The starting design is a 65-residue minibinder that lays its second strand along a putative acetyltransferase from Budviciaceae, with its first helix and neighbouring strands adding contacts. All structures and effects on binding described here are computed estimates, not measurements.

Target sequence: MVVEKGHYPIRLSQIDDLSTIASIERAAASLFSFDILPEEEQQETLPMSMLELAQSEKRLWVAADAQDEPMGFILMDAVGDWGWVKEVGVHPSFGRRGIGRRLIDTAIVWSRHQGSSYVGLTTFRDVAWNGPFYRRIGFNDFGQQALPAFLQDALVQEQVWSRAPRIAMYLNL

Starting binder: MVELEALVSREVSVRAARYLRENGLKVRAYTSAYGDNMLAYFRSKSEELIEFTKELVKKLEEEEQ

A model of the two together, with the target as the first chain:
Amino acid sequence: MVVEKGHYPIRLSQIDDLSTIASIERAAASLFSFDILPEEEQQETLPMSMLELAQSEKRLWVAADAQDEPMGFILMDAVGDWGWVKEVGVHPSFGRRGIGRRLIDTAIVWSRHQGSSYVGLTTFRDVAWNGPFYRRIGFNDFGQQALPAFLQDALVQEQVWSRAPRIAMYLNL
Amino acid sequence: MVELEALVSREVSVRAARYLRENGLKVRAYTSAYGDNMLAYFRSKSEELIEFTKELVKKLEEEEQ
Repeated sequence: MVVEKGHYPIRLSQIDDLSTIASIERAAASLFSFDILPEEEQQETLPMSMLELAQSEKRLWVAADAQDEPMGFILMDAVGDWGWVKEVGVHPSFGRRGIGRRLIDTAIVWSRHQGSSYVGLTTFRDVAWNGPFYRRIGFNDFGQQALPAFLQDALVQEQVWSRAPRIAMYLNL
Repeated sequence: MVELEALVSREVSVRAARYLRENGLKVRAYTSAYGDNMLAYFRSKSEELIEFTKELVKKLEEEEQ
């Protein structure tokens, strides 16, 4: 078997990865200016029990380096006929290597295997590695279409902490 | 930082989060799908706000029954 050089394998998370995922969250958040994401919000991480449940349910993946240490992650939920990208992050030191795209591709494959018709998410509309990034992958804005309730609720809650426009996006599977 | 974790219906989760937001209460909410329900997490620096949130969720659950 030929192992690709520079390849960052994507695998299901292990319980020992979870503290590293929290560190990746904080590191990735540091890329935002405070005008977009305030300093105290940059220190927020997903609840550990949320990560533990996702790990046990096989809904949390990591991208790992040559030492099998995580440098990126993606957390998925499923709601009705939707896969829901809850969070995706790549450590800034490993950015611009296509890792974020590969994590999203993993989520898309998973969602198809779950029988979902769509993948949905919320993100910053104008931040280059957010809205524009998802648009390049093929995600669409809802435009005049009504949002499913779970995405509408997510956007409302995010207005409490966000200082820049956020948008829901979706991909047809 | 103080947390409340609750297994709730989507309706209760939505109503609780809306109430907290509409009243300017500094409580961060996270949700995860869990079967036909939601696992909701509420976090705040204020123990008082988390106790309030706990009672709010309890009342909303009672209204569903």

The backbone of binder Thr31 and Ala33 hydrogen-bonds to target Lys86 and Asp77. Binder Arg28 and Arg43 form salt bridges with target Glu41 and Glu44, while binder Tyr30 rests against target Leu46 and Pro47. The binder's helix meets the target around Asp153 and Val160. Each mutant is compared with its parent, the best design so far.

## Mutant 1: Val14His

Against the parent, Val14His is predicted to make a better binder. Valine at this helix position simply rests against target Asp153. Histidine keeps that contact and adds a hydrogen bond, which plausibly suits the carboxylate better, although binder Arg10 loses its salt bridge to the same residue. The mutation is carried forward.

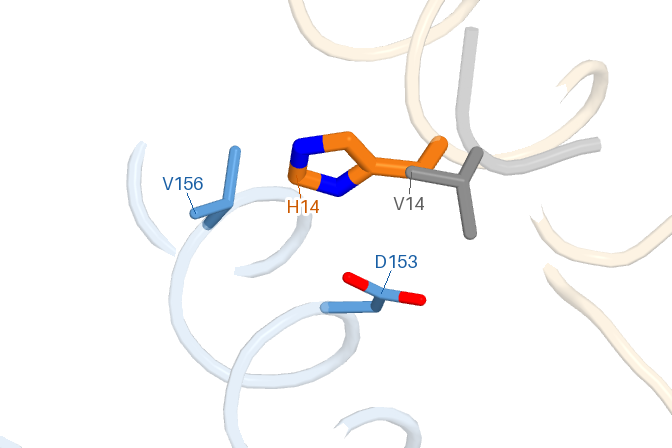
Val14His beside target Asp153 and Val156, with the old side chain gray, the new one orange and target residues blue. The close-ups each come from a single predicted structure, whose polar contacts are dashed; the text counts only contacts that most of the models share.

## Mutant 2: Glu5Tyr

Once Glu5Tyr is made, the binder is expected to grip more loosely than the parent. In the first strand, glutamate hydrogen-bonds to target Ser49, whereas tyrosine only leans against it. The bulky ring may fit poorly beside this small polar residue. Glu5 stays.

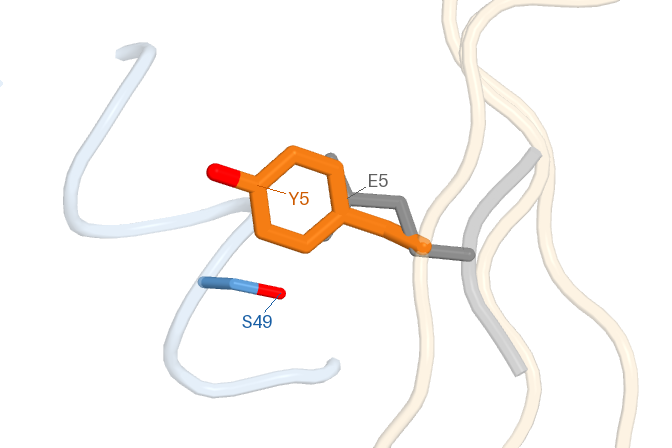
Glu5Tyr beside target Ser49.

## Mutant 3: His14Leu

His14Leu likely disfavors formation of the modelled complex. Leucine still touches target Asp153 but cannot hydrogen-bond to it, and the return of binder Arg10's salt bridge does not compensate. With valine and leucine both behind histidine, the site appears to prefer a polar partner. His14 stays.

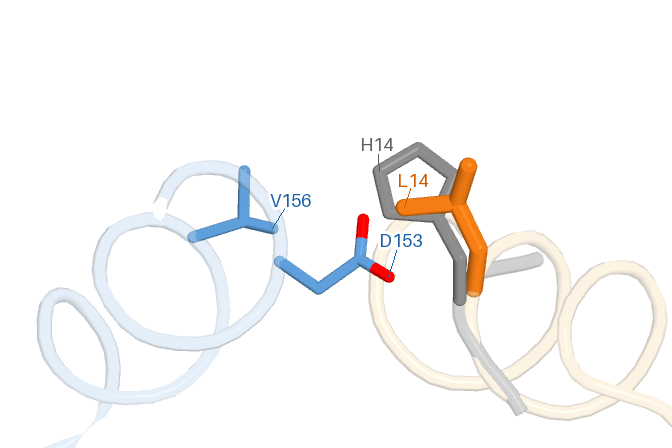
His14Leu with target Asp153 and Val156.

## Mutant 4: Tyr30Arg

Bearing Tyr30Arg, the binder is predicted to bind much less strongly. The second-strand tyrosine lies against target Glu44, Leu46 and Pro47 and hydrogen-bonds to Glu44. Arginine retains only the Leu46 contact. Even near an acidic residue, positive charge seems a poor substitute for a ring that covers nonpolar surface. Tyr30 stays.

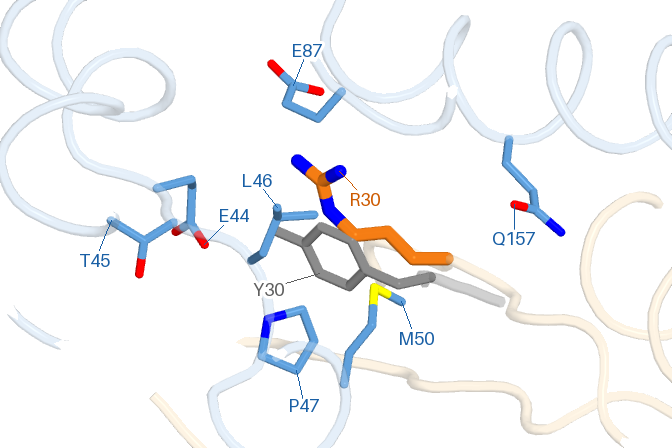
Tyr30Arg among target Glu44, Leu46, Pro47 and Met50.

## Mutant 5: Ser32Thr

For Ser32Thr, the computed verdict on binding is favorable. In the parent, this second-strand serine only grazes target Met50, Asp77 and Lys86. Threonine hydrogen-bonds to Asp77 and nestles against Met50. Its branched side chain suits a strand and may hold the hydroxyl in place. The mutation is carried forward.

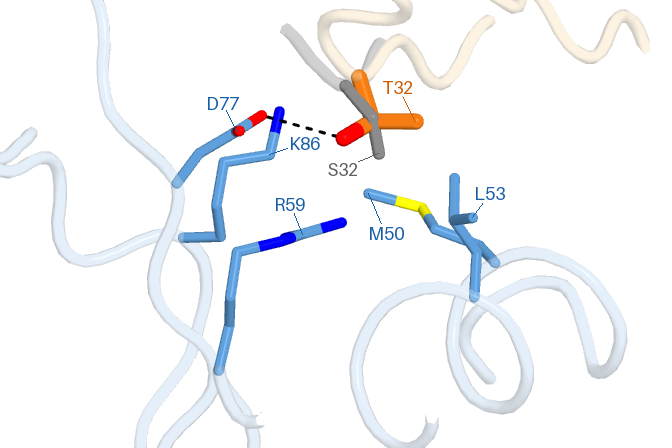
Ser32Thr among target Met50, Arg59, Asp77 and Lys86.

## Mutant 6: Arg43Met

The Arg43Met mutant is a far weaker predicted binder than the parent. From the third strand, arginine forms a salt bridge with target Glu44 and a hydrogen bond to the backbone of target Thr45. Methionine preserves only the contact with target Pro47, and binder Tyr30 also loses its hold on Glu44. The charged tip appears to matter more than length. Arg43 stays.

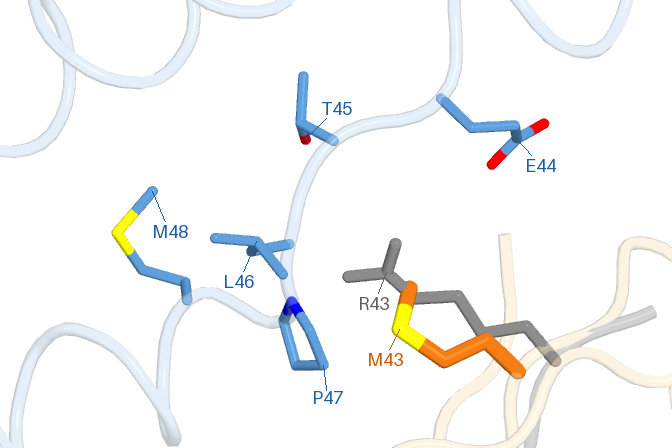
Arg43Met beside target Glu44, Thr45 and Pro47.

## Mutant 7: Arg28Phe

Relative to the parent, Arg28Phe is predicted to leave a much poorer binder. This second-strand arginine pairs with target Glu41 and lies against target Glu44 and Trp161. Phenylalanine loses the salt bridge and the tryptophan contact, setting a nonpolar ring against the glutamates, probably a costly mismatch. Arg28 stays.

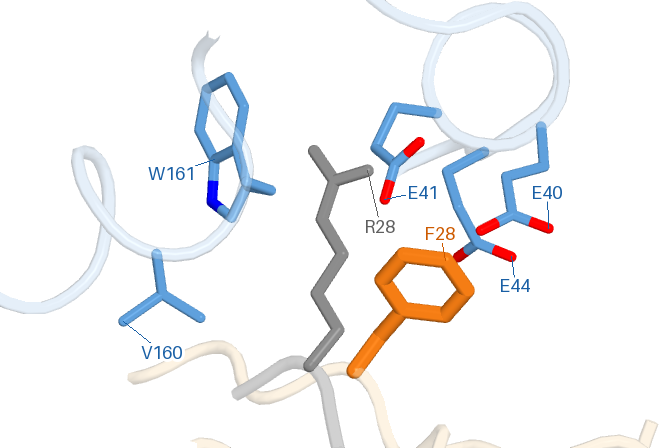
Arg28Phe among target Glu41, Glu44 and Trp161.

## Mutant 8: Lys26Ser

With Lys26Ser in place, the binder is expected to grip about as tightly as the parent. Neither side chain makes a lasting contact with the target from this loop, which would explain the indifference. The parent keeps Lys26.

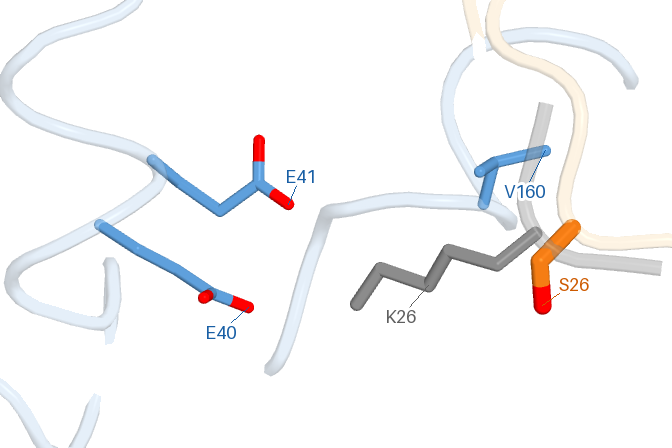
Lys26Ser with target Glu40, Glu41 and Val160.

## Mutant 9: Arg28Trp

Arg28Trp is predicted to strongly disfavor complex formation. Tryptophan touches target Glu41 and Glu44 and hydrogen-bonds to Glu41, but the salt bridge and the contact with target Trp161 are gone. A neutral donor apparently cannot stand in for the charge. Arg28 stays.

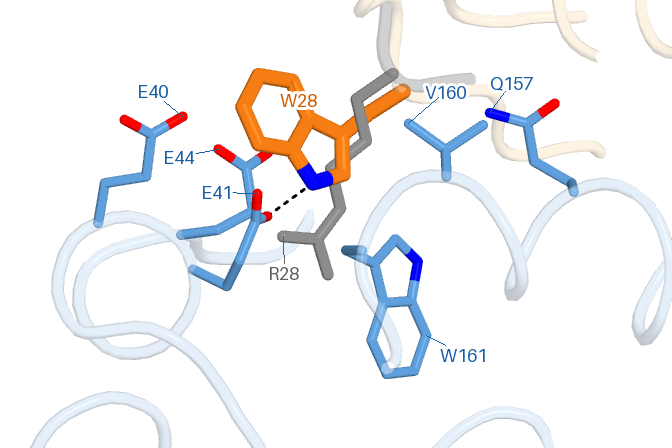
Arg28Trp among target Glu41, Glu44 and Trp161.

## Mutant 10: Thr32Phe

Carrying Thr32Phe, the binder is modelled as binding far less strongly. The ring reaches more of the target, including Leu53, Ala54, Arg59, Leu75 and Lys86, but gives up the hydrogen bond to Asp77. The added contacts may reflect crowding of a partly charged site suited to a small hydroxyl-bearing residue. Thr32 stays.

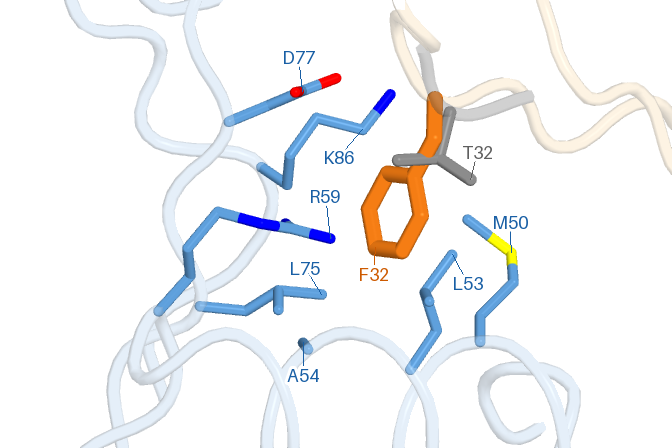
Thr32Phe among target Met50, Leu53, Arg59, Leu75 and Asp77.

## Mutant 11: Arg43Val

For Arg43Val, the predicted effect on binding is strongly unfavorable. Like methionine, valine touches target Pro47 but loses the bonds to target Glu44 and Thr45, and binder Tyr30 again parts from Glu44. The repetition suggests that arginine also helps position that glutamate for the tyrosine. Arg43 stays.

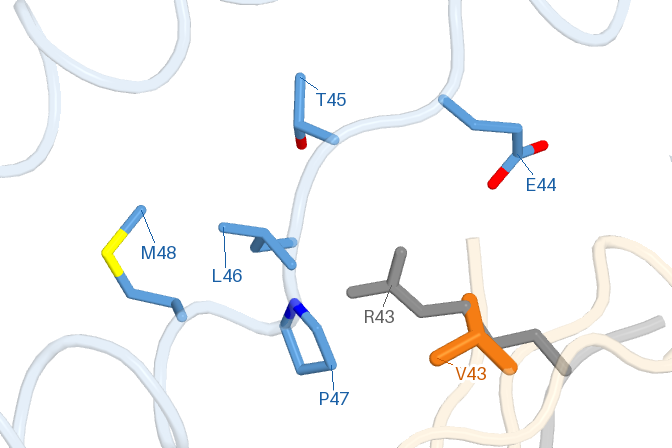
Arg43Val beside target Glu44, Thr45 and Pro47.

## Mutant 12: Glu5Gln

The Glu5Gln mutant is comparable to the parent in predicted binding. Glutamine merely brushes target Ser49, so glutamate's hydrogen bond there seems dispensable. By inference, the earlier tyrosine suffers from something beyond losing that bond. The parent keeps Glu5.

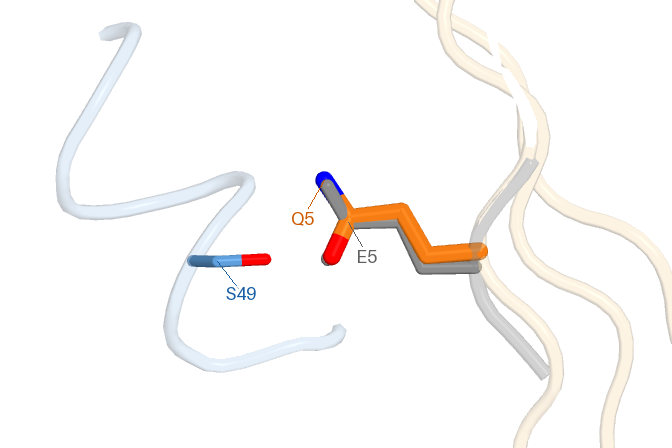
Glu5Gln beside target Ser49.

## Mutant 13: Arg21Val

Compared with the parent, Arg21Val is predicted to give a better binder. Valine keeps this helix position in contact with target Val156 and Gln159 while giving up a hydrogen bond to Gln159, and binder Arg18 now reaches Val156. A compact nonpolar group may suit this partly hydrophobic surface, though the contacts alone do not explain the gain. The mutation is carried forward.

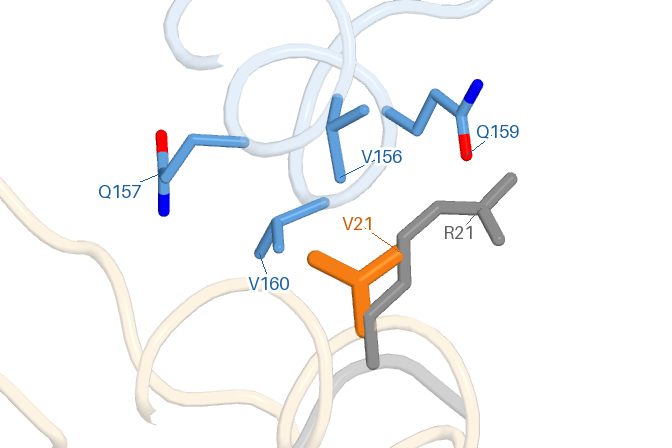
Arg21Val facing target Val156, Gln157, Gln159 and Val160.

## Mutant 14: Ala17Asn

Once Ala17Asn is made, the binder is expected to grip more tightly than the parent. Alanine only rests against target Gln157. Asparagine hydrogen-bonds to Gln157 and to the backbone of target Asp153, plausibly tying the binder's helix to the target's. Binder Val21 shifts onto target Gln157 and Val160, and binder Lys26 now meets target Trp161. The mutation is carried forward.

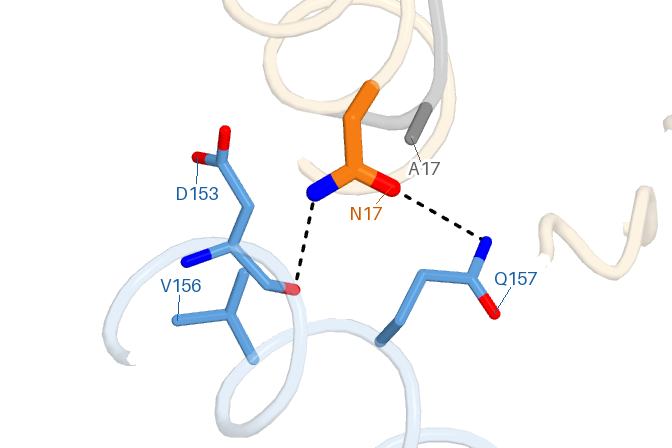
Ala17Asn facing target Asp153, Val156 and Gln157.

## Mutant 15: Leu39Met

Leu39Met likely leaves formation of the modelled complex unaffected. The third-strand leucine hardly reaches target Leu53, and methionine finds no consistent partner, so the position appears peripheral. The parent keeps Leu39.

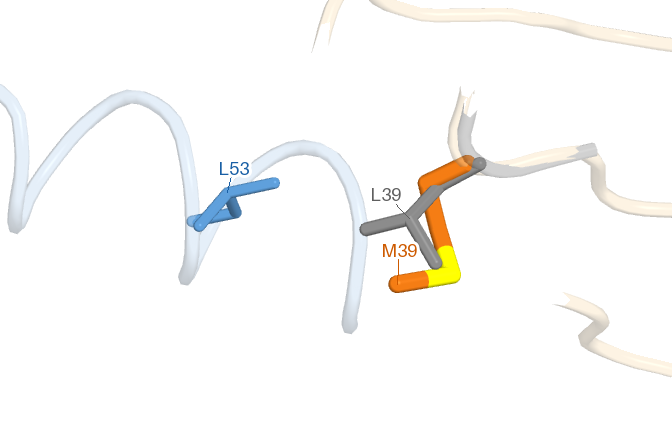
Leu39Met with target Leu53.

## Mutant 16: Arg28Tyr

Bearing Arg28Tyr, the binder is predicted to bind less strongly. In this parent, arginine forms salt bridges with target Glu41 and Glu44. Tyrosine hydrogen-bonds to Glu41 and touches target Val160 and Trp161, which may soften the loss, but like the other rings it lacks the charge. Arg28 stays.

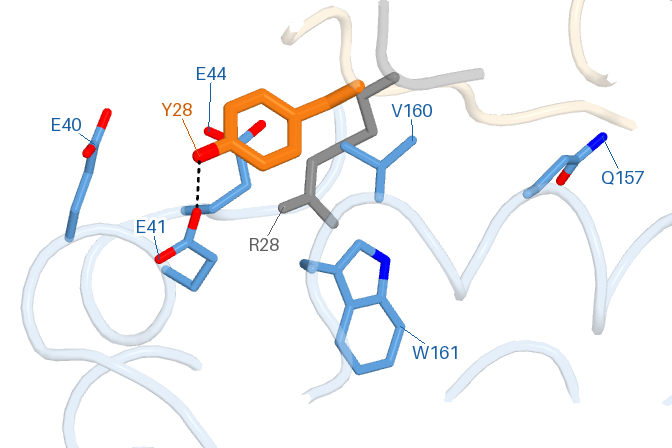
Arg28Tyr among target Glu41, Glu44, Val160 and Trp161.

## Mutant 17: Ala33Phe

For Ala33Phe, the computed verdict on binding is neutral. The second strand's backbone hydrogen bond to target Asp77 survives, and the ring adds contacts with target Val79, Trp84 and Phe150. Contacts lost by binder Val21 and Lys26 may offset these. The parent keeps Ala33.

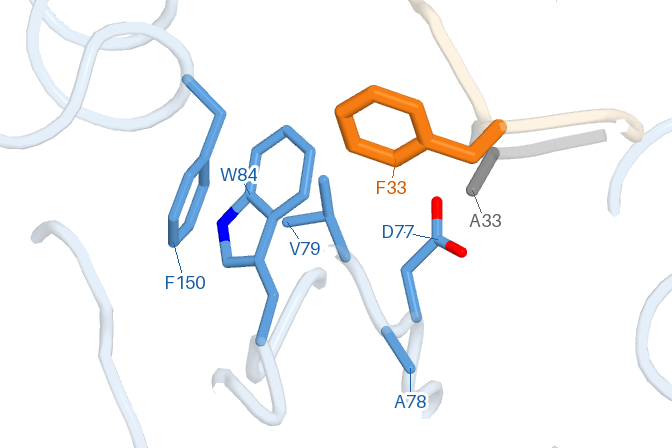
Ala33Phe among target Asp77, Val79, Trp84 and Phe150.

## Mutant 18: Lys26Tyr

The Lys26Tyr mutant is a weaker predicted binder than the parent. Tyrosine trades the loop's contact with target Trp161 for target Val160 and a hydrogen bond to target Glu41. Meanwhile binder Asn17 loses its bond to the target backbone, and binder Val21 leaves target Gln157 and Val160. Since serine is tolerated in an earlier parent, the ring's bulk may be unsettling the helix contacts. Lys26 stays.

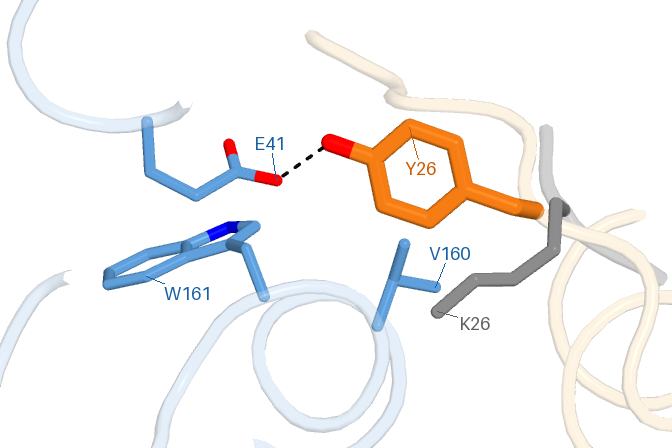
Lys26Tyr beside target Glu41, Val160 and Trp161.

## What the target wants

The best design combines Val14His/Ala17Asn/Arg21Val/Ser32Thr. It is predicted to bind far better than the start, and its interface is modelled with confidence.

Final binder: MVELEALVSREVSHRANRYLVENGLKVRAYTTAYGDNMLAYFRSKSEELIEFTKELVKKLEEEEQ

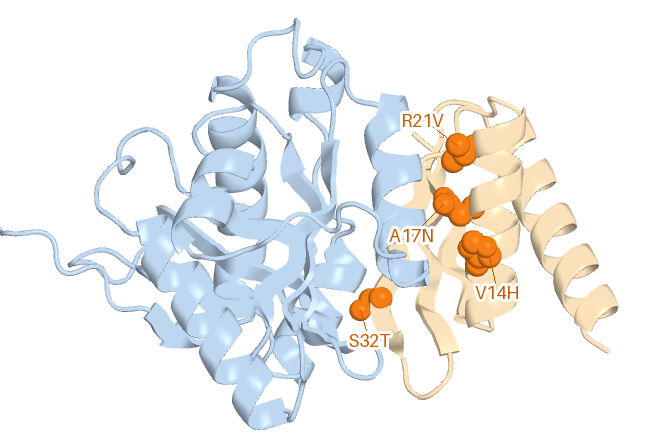
The final complex, with the target pale blue, the binder pale orange and side chains that differ from the start as orange spheres.

The predictions favor a binder anchored by Arg28, Tyr30 and Arg43. The arginines supply positive charge to target Glu41 and Glu44, while the tyrosine bonds to Glu44 and covers target Leu46, Pro47 and Met50. Binder position 32 does best with a small, branched, hydroxyl-bearing side chain, and in the final complex its threonine hydrogen-bonds to target Arg59 and Asp77. Along the binder's helix, the preference is for hydrogen-bonding residues at 14 and 17, facing target Asp153 and Gln157, and a compact nonpolar residue at 21, against target Val160.

The same predictions argue against removing either anchoring charge, exchanging Tyr30 for arginine, or placing aromatic bulk at binder positions 5, 26 or 32. Positions 33 and 39 tolerate the mutations tried without benefiting from them. On this surface, matching charges and well-placed hydrogen bonds appear to count for more than added contact alone.